# Molecular recognition between a minibinder and an acyl-CoA synthetase

The target was an acyl-CoA synthetase from Paraglaciecola, possibly a single domain of the enzyme.

Target sequence: MTEFVHHAEILAVDKQQNSLDLQLLVPENLYYFQGHFPAAPVLPGVVLTHWVFEYITQYFGKSALEFQGLSALKFQIIIRPGYLLNLKLTQVNETKYSFSFSSAHGQHASGKVLFE

Starting minibinder: GTALADYAINLVEATPGAEEIEFIFEVEDPREGERIRRRVLRRAKEKGWKAKVTLYRKDGDLKLRVVIRRQ

Structure prediction before any mutation:
Amino acid sequence: MTEFVHHAEILAVDKQQNSLDLQLLVPENLYYFQGHFPAAPVLPGVVLTHWVFEYITQYFGKSALEFQGLSALKFQIIIRPGYLLNLKLTQVNETKYSFSFSSAHGQHASGKVLFE
Amino acid sequence: GTALADYAINLVEATPGAEEIEFIFEVEDPREGERIRRRVLRRAKEKGWKAKVTLYRKDGDLKLRVVIRRQ
């Protein structure tokens, strides 16, 4: 019986005043691979933006009610089960955060998250 | 196939807070690129979105740049 998990495994955390670097393992049994796509498992990009949003609220103390939008979203190399990711998250100013996901495979996704 | 086209369209649909999303895909040959382009343009038009799709080569790799804007 296979059990699924809903989050990447955080392997390392480096939090500075205006930045957060996370090393993440994308587990083989991550729930979001189900139904996306039978022959080629793909991590949906919306899961990445959701995780970034959660990390911002958790590590920088922003409220979900302050969320304004996303901009400059770019998706490149598809993330697959087992990947080791580096997430670099930077507070650009009081209302703007930038993020990028990379791995040994290259650049995967980047963008900005805007708050009030 | 055209799975990458559906991946892109579905992501834009699932992300209402983003006005524009850019994708950079690798494709095997120009025919694959054209199949993806046609499907992206058709599906974007059905949604009332604008899309620009450009096939180009970088460092020997054939790439497809897909930009989808909600309006």

All structures and binding outcomes described here were predicted by computation, and none was measured in an assay.

## 1. Y7→W, L11→K and F23→I

In the starting binder, Y7 and L11 projected from the first helix, Y7 against target F37, V42 and I78, and L11 against target G45, V46 and F75. Binder F23, on the first strand, also met F75. With all three mutated, the predicted hold on the target was far looser than that of the parent sequence. The model could not place the candidate reliably, so its contacts were unknown. A bulkier ring, a new charge and the loss of an aromatic side chain could each have disturbed this largely nonpolar surface.

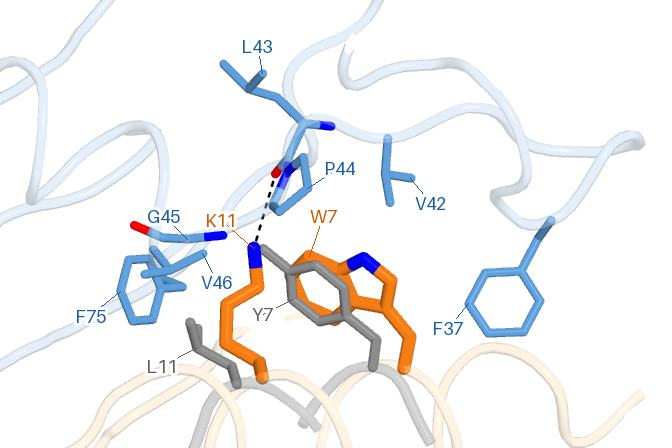
Y7→W and L11→K near target F37, V42, G45, V46 and F75, with old side chains in gray, new ones in orange and target residues in blue. Only one of the repeated predictions is pictured each time, with dashes for its possible hydrogen bonds; the discussion ignores those that don't recur across predictions.

## 2. E22→D

Binder E22 formed backbone hydrogen bonds with target L73 and F75, in the manner of paired strands, and lay against target K74. As a result of shortening it to aspartate, predicted affinity decreased. D22 kept the same interactions, so the contacts did not explain the loss. Aspartate's lower preference for strands may have contributed.

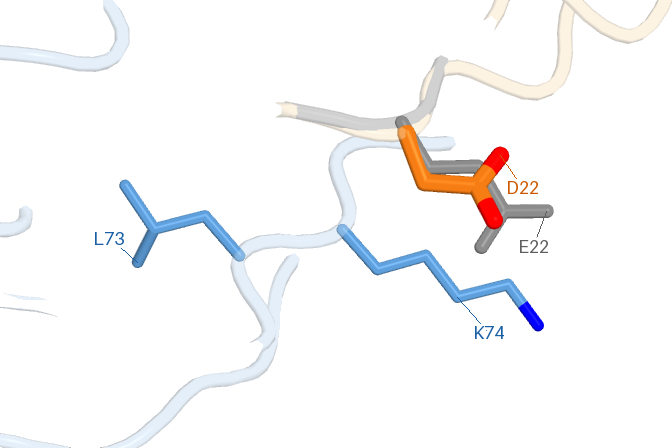
E22→D beside target L73 and K74.

## 3. G17→F, E20→D and E22→S

G17, in a binder loop, made a backbone hydrogen bond with target L70. On the binder strand, E20 grazed target L73 and E22 rested against target K74. The binding prediction for this candidate was weaker than for the parent sequence.

F17 kept the backbone bond and reached target F67, while D20 remained marginal. S22 preserved the strand pairing and added a hydrogen bond to the L73 backbone, but no longer lay against K74. In the binder helix, Y7 lost target I78 and L11 lost target V46. These losses may have outweighed the gains, though no single mutation could be blamed.

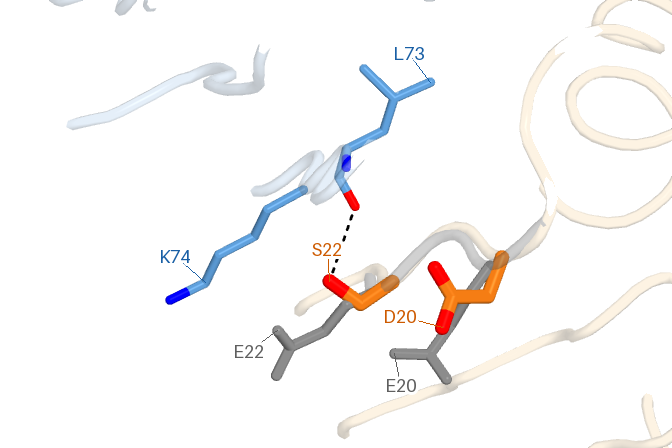
E22→S and E20→D near target L73 and K74.

## 4. A18→L, E19→D and F23→L

In the binder loop, A18 touched target L73 and E19 had no lasting partner, while F23 on the strand met target F75. Incorporating the three mutations was predicted to reduce affinity sharply, and no dependable bound arrangement emerged. As in candidate 1, F23 had lost its ring, which suggested a role for it, but crowding by L18 was also possible. The starting sequence remained the parent.

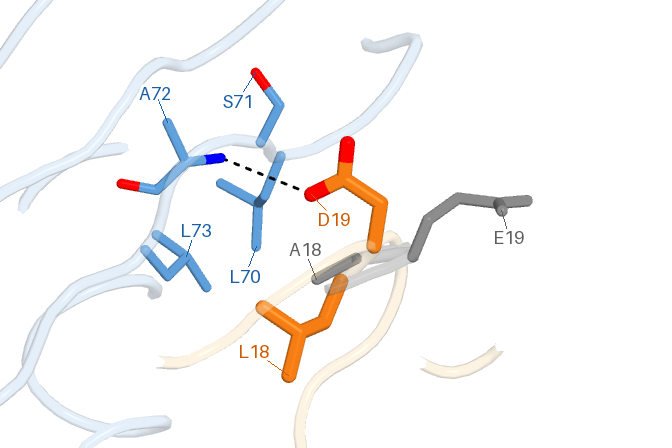
A18→L and E19→D near target L70, S71, A72 and L73.

## 5. L11→D

Binder L11 made nonpolar contact with target G45, V46 and F75. With aspartate in its place, the modelled hold on the target was firmer, and this candidate became the parent sequence.

D11 stayed against G45 and formed hydrogen bonds to the backbone of G45 and V46. Binder Y7 also gained contact with target P44 and a hydrogen bond to the backbone of target L43. G45 and V46 lie at the start of a target helix, where backbone NH groups lack their usual partners. A carboxylate can satisfy such groups and leucine cannot, which probably explained the gain.

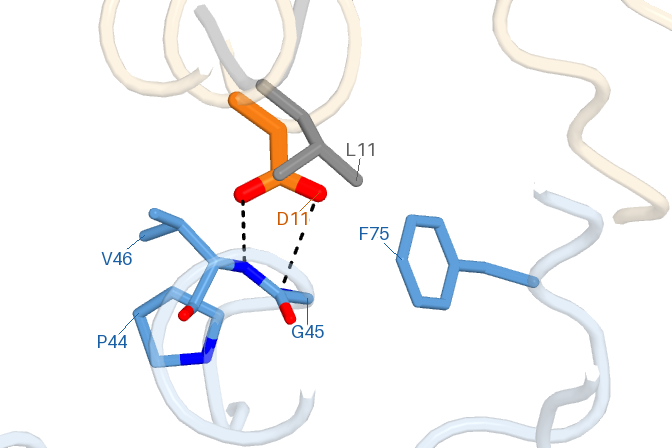
L11→D beside target P44, G45, V46 and F75.

## 6. D11→E, G17→R and I24→E

Binder D11 was bonded to the backbone of target G45 and V46, and G17 to that of target L70. Binder I24 lay against target K74 and Q76, with a backbone bond to target F75. As a result of the three mutations, computed affinity increased, and all were carried forward in the new parent sequence.

E11 kept the bonds to G45 and V46 and also touched target P44. R17 retained the L70 bond, lay along target F67 and bonded to the backbone of target Q68. E24 kept the F75 pairing and added a hydrogen bond to Q76, while binder E22 gained a salt bridge with K74. Binder Y7 gave up hydrogen bonds to the backbone of target L43 and G45. The added polar interactions plausibly outweighed this cost, although the credit could not be divided.

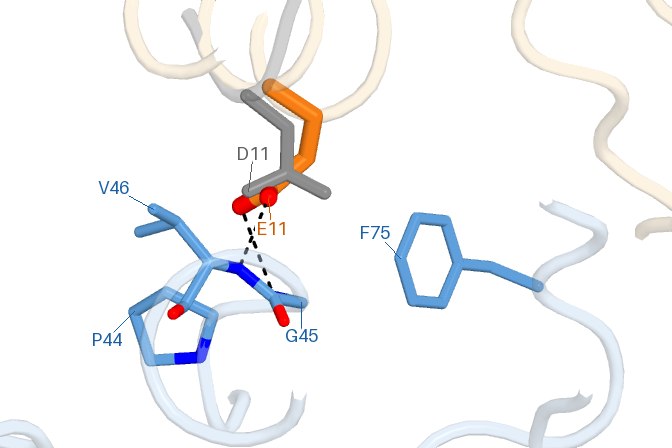
D11→E beside target P44, G45, V46 and F75.

## 7. Y7→R and A18→W

The ring of binder Y7 lay against target F37, V42 and I78, whereas A18 only brushed target L70 and L73. Predicted binding weakened relative to the parent sequence.

R7 made only glancing contact with V42 and I78, W18 hardly reached L70, and binder E11 no longer rested on target G45. The loop gained some ground, with binder P16 meeting target F67 and L70 and binder R17 bonding to the F67 backbone. This apparently did not make up for exchanging a ring for a flexible, charged chain at a hydrophobic patch.

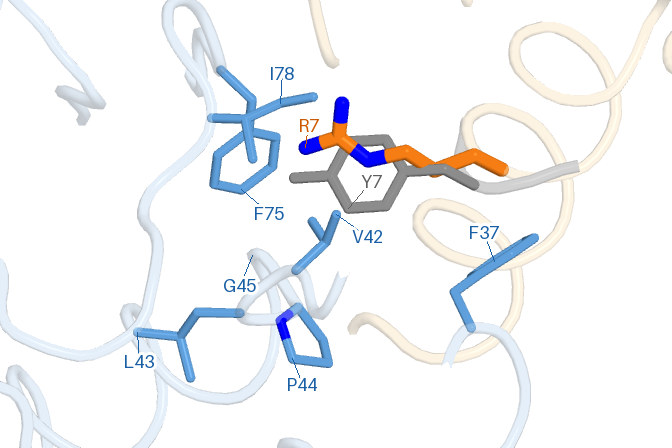
Y7→R near target F37, V42, P44 and I78.

## 8. A14→E, E22→R and E24→Q

A14, in the binder helix, touched target V46. Binder E22 formed the salt bridge with target K74, and E24 the hydrogen bond with target Q76. Incorporating these mutations was predicted to reduce affinity greatly.

The strand pairing survived, and R22 and Q24 still lay against K74 and Q76, but the salt bridge and the Q76 bond were gone. E14 remained against V46. Placing a positive charge beside a lysine and a carboxylate beside a valine may both have been costly.

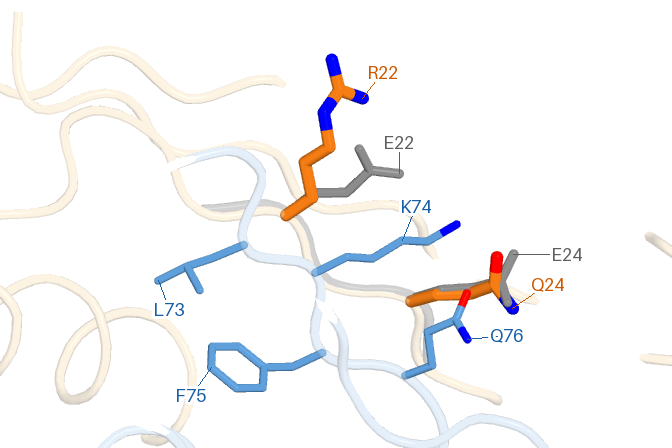
E22→R and E24→Q beside target L73, K74, F75 and Q76.

## 9. E19→S

E19, in the binder loop, made only slight contact with target L70. The serine variant's predicted hold was neither appreciably firmer nor looser, and the parent sequence was retained. S19 had no persistent target contact, consistent with a position that contributed little to recognition.

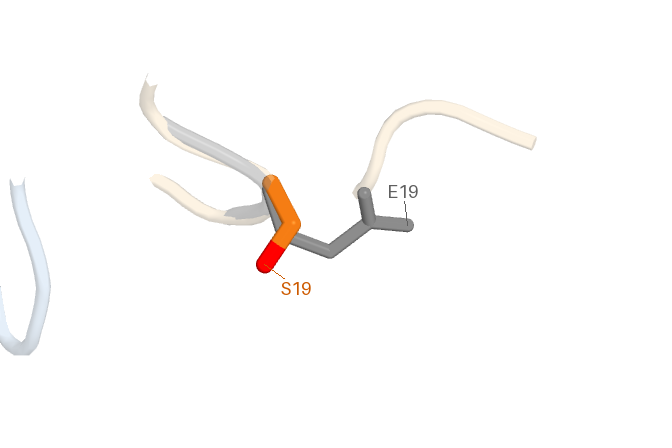
E19→S, with no target residue near enough to be drawn.

## 10. Y7→S, F23→Y and E24→L

Binder Y7 covered target F37, V42 and I78, F23 met target F75, and E24 was hydrogen-bonded to target Q76. As a result of these mutations, predicted affinity fell steeply.

S7 made no lasting contact, and the rest of the binder helix suffered too: E11 lost its contact with target G45 and its bond to V46, and A14 lost V46. Y23 still met F75, and L24 touched Q76 without the hydrogen bond. Binder R17 gained a bond to the backbone of target F67, and A18 settled against target L70. The pattern suggested that the ring at position 7 had helped to seat the helix, though it was not tested alone.

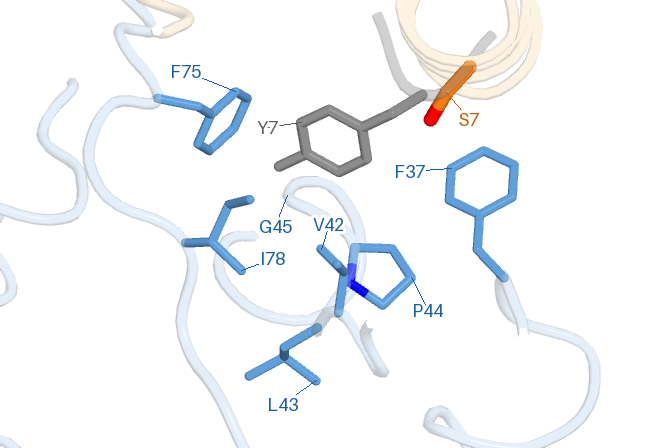
Y7→S near target F37, V42, P44 and I78.

## 11. E22→Q and E24→Q

The side chains of binder E22 and E24 engaged target K74 and Q76, respectively. With both converted to amides, the binding prediction was weaker than for the parent sequence.

The backbone bonds persisted and both glutamines still lay against the target, but the K74 salt bridge and the Q76 hydrogen bond disappeared. Because glutamine is nearly the same shape as glutamate, the result pointed to the value of negative charge at one or both positions.

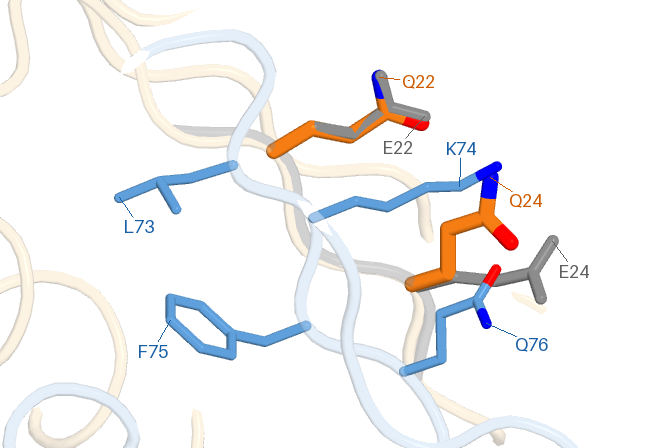
E24→Q and E22→Q beside target L73, K74, F75 and Q76.

## 12. Y7→T and E11→A

Binder Y7 lay on the patch formed by target F37, V42 and I78, while E11 touched target P44 and G45 and bonded to the backbone of G45 and V46. Incorporating the two smaller residues was predicted to lower affinity drastically. Neither T7 nor A11 kept a stable contact, so the helix had probably lost both its hydrophobic and its polar anchor.

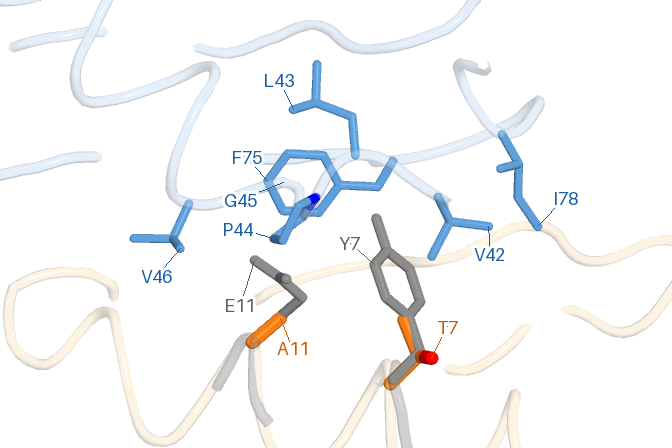
Y7→T and E11→A near target V42, P44, G45, V46 and I78.

## 13. A3→E, R17→G and E24→I

A3, early in the binder helix, grazed target F37. Binder R17 engaged target F67, Q68 and L70, and E24 bonded to target F75 and Q76. Judged against the parent sequence, this candidate's computed hold was looser.

E3 found no steady partner. G17 and I24, both returns to the starting residues, kept their backbone bonds, and I24 lay against target K74 and Q76. However, the F67 and Q68 interactions, the Q76 hydrogen bond and the salt bridge from binder E22 to K74 were lost, while binder A18 regained target L73. This supported a contribution from R17 or E24, although E3 may also have hurt.

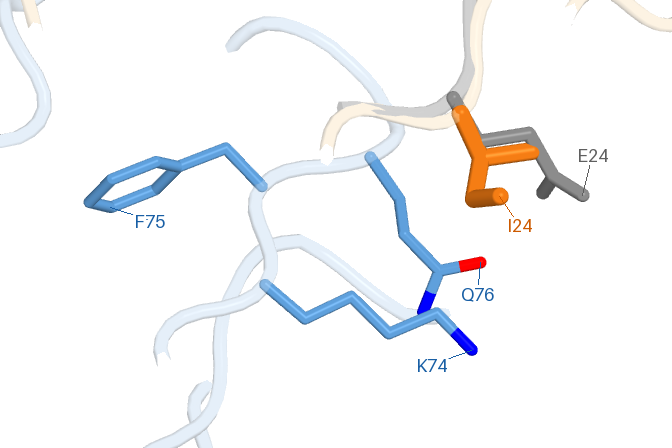
E24→I beside target K74, F75 and Q76.

## 14. R17→V and I21→V

Binder R17 lay along target F67 and bonded to the backbone of Q68 and L70, while I21, on the binder strand, met target L73 and F75. As a result of the two valine substitutions, predicted affinity decreased.

V17 touched target F67, G69 and L70 but made neither hydrogen bond. Its branched side chain may have shifted the loop, since even glycine had kept the L70 bond. V21 retained the partners of isoleucine, perhaps filling the space less completely.

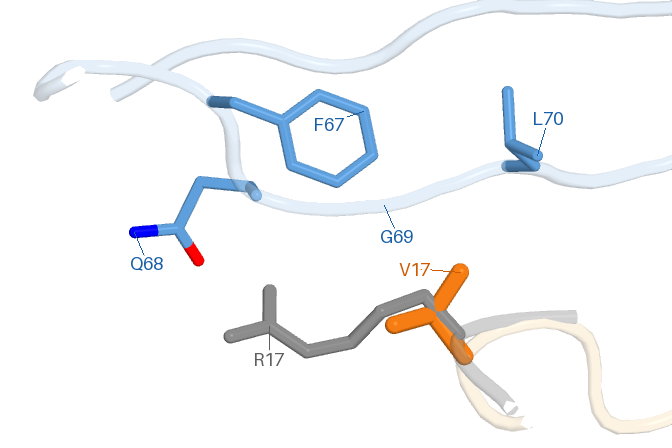
R17→V beside target F67, Q68, G69 and L70.

## 15. A3→M and T15→H

Both binder residues fell just short of the target: A3 skimmed F37, and T15, in the loop after the helix, skimmed V46, L70 and L73. Predicted binding improved relative to the parent sequence, and this candidate replaced it.

M3 reached target F37 and V42, joining binder Y7 on that patch. H15 nestled among target V46, T49, L70, L73 and F75 and formed a hydrogen bond with T49. Histidine probably suited this hollow because its flat ring offered both surface and a polar partner for the threonine. Either mutation, or both, could have produced the gain.

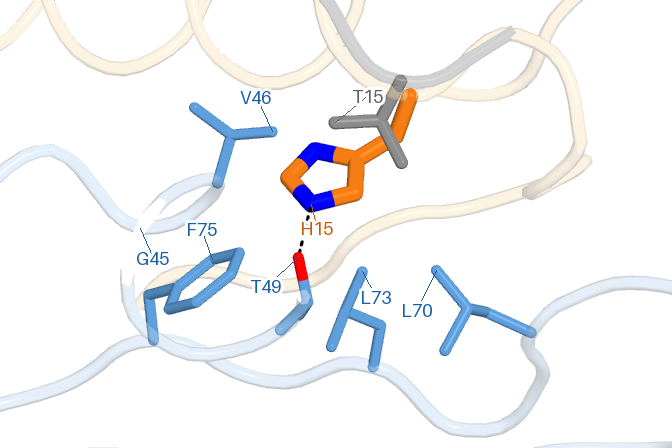
T15→H among target V46, T49, L70, L73 and F75.

## 16. E20→F

E20, on the binder strand, made only fleeting contact with target L73. Incorporating phenylalanine was predicted to reduce affinity. F20 was equally peripheral, so the contacts offered no explanation. The mutation may simply have left a hydrophobic ring exposed to solvent.

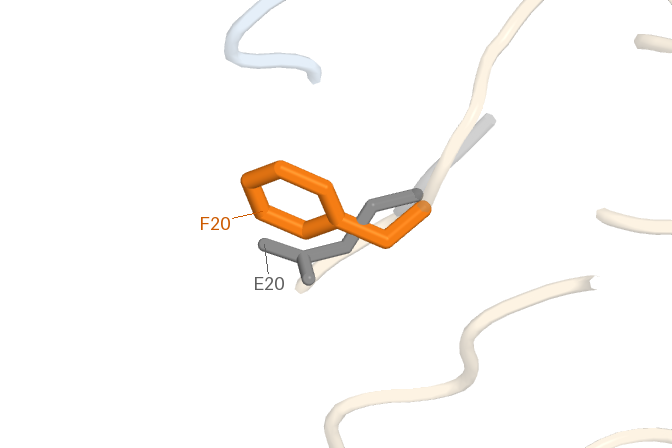
E20→F, with no target residue within drawing range.

## 17. L4→R, N10→I and A14→I

Along the binder helix, L4 touched target I78, N10 brushed target F37 and A14 rested on target V46. The variant's predicted hold was much looser than that of the parent sequence.

I10 made fuller contact with F37 and I14 stayed on V46, but R4 scarcely reached I78, and binder Y7 lost I78 as well. The new charge may have been unwelcome there, or the bulkier isoleucines may have wedged the helix out of position.

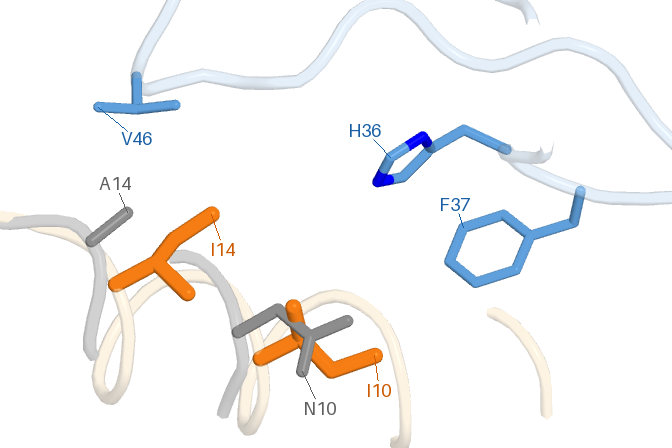
A14→I and N10→I near target H36, F37 and V46.

## 18. E11→R and F23→Y

Binder E11 capped the target helix at G45 and V46 and touched P44, while binder F23 met target F75. As a result of these mutations, computed affinity dropped sharply.

R11 kept only the P44 contact, and binder Y7 lost target F37 and I78. Arginine's side chain cannot accept hydrogen bonds from backbone NH groups, making it the likelier cause. Y23 still touched F75, but it had also appeared in candidate 10, so a penalty from its hydroxyl could not be excluded.

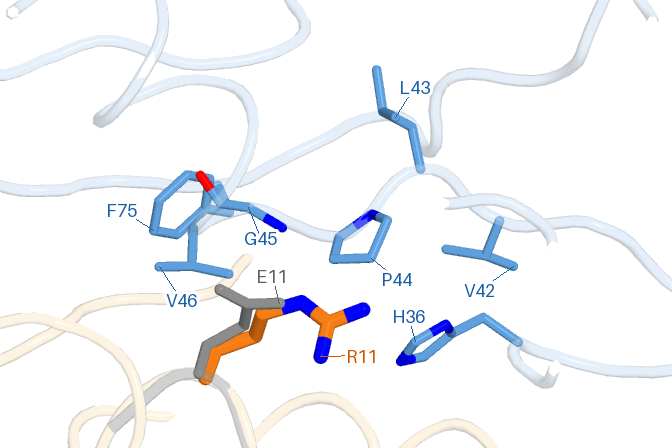
E11→R near target V42, P44, G45, V46 and F75.

## What the predictions favored

Candidate 15 was the best design overall. It carried A3→M, L11→E, T15→H, G17→R and I24→E relative to the start, had a confidently modelled interface and was predicted to bind far better.

Final minibinder: GTMLADYAINEVEAHPRAEEIEFEFEVEDPREGERIRRRVLRRAKEKGWKAKVTLYRKDGDLKLRVVIRRQ

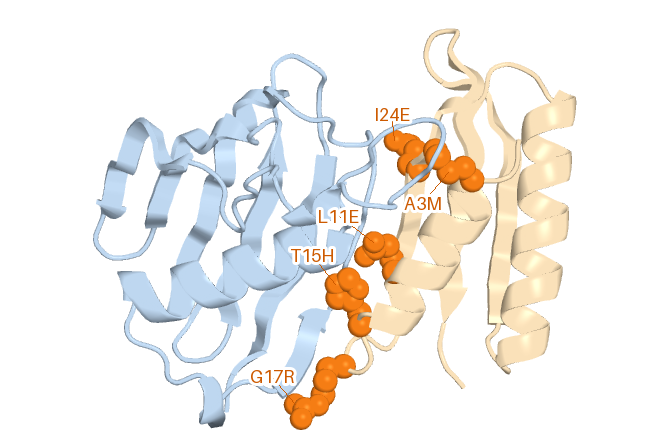
The final complex, with the target in pale blue, the binder in pale orange and the side chains that differ from the start as orange spheres.

On the binder helix, the predictions favored an acidic residue at position 11 to meet the backbone of target G45 and V46, the only gain traced to a single mutation. They also favored nonpolar cover for target F37, V42 and I78, supplied by binder M3, L4 and the ring of Y7, with a small A14 against target V46. In the binder loop, H15 filled the hollow by target T49, and R17 reached target F67 and Q68 while keeping the backbone bond to L70. On the binder strand, the preferred arrangement paired the backbone with target L73 and F75, set I21 and F23 against F75, and offered glutamates at 22 and 24 to target K74 and Q76.

The predictions disfavored candidates with a basic residue or alanine at binder position 11, replacements for Y7 or F23, larger residues at 14, or loss of the strand's negative charges, although these changes were tested only in combination. Even alone, shortening E22 or placing phenylalanine at the peripheral position 20 lowered predicted affinity.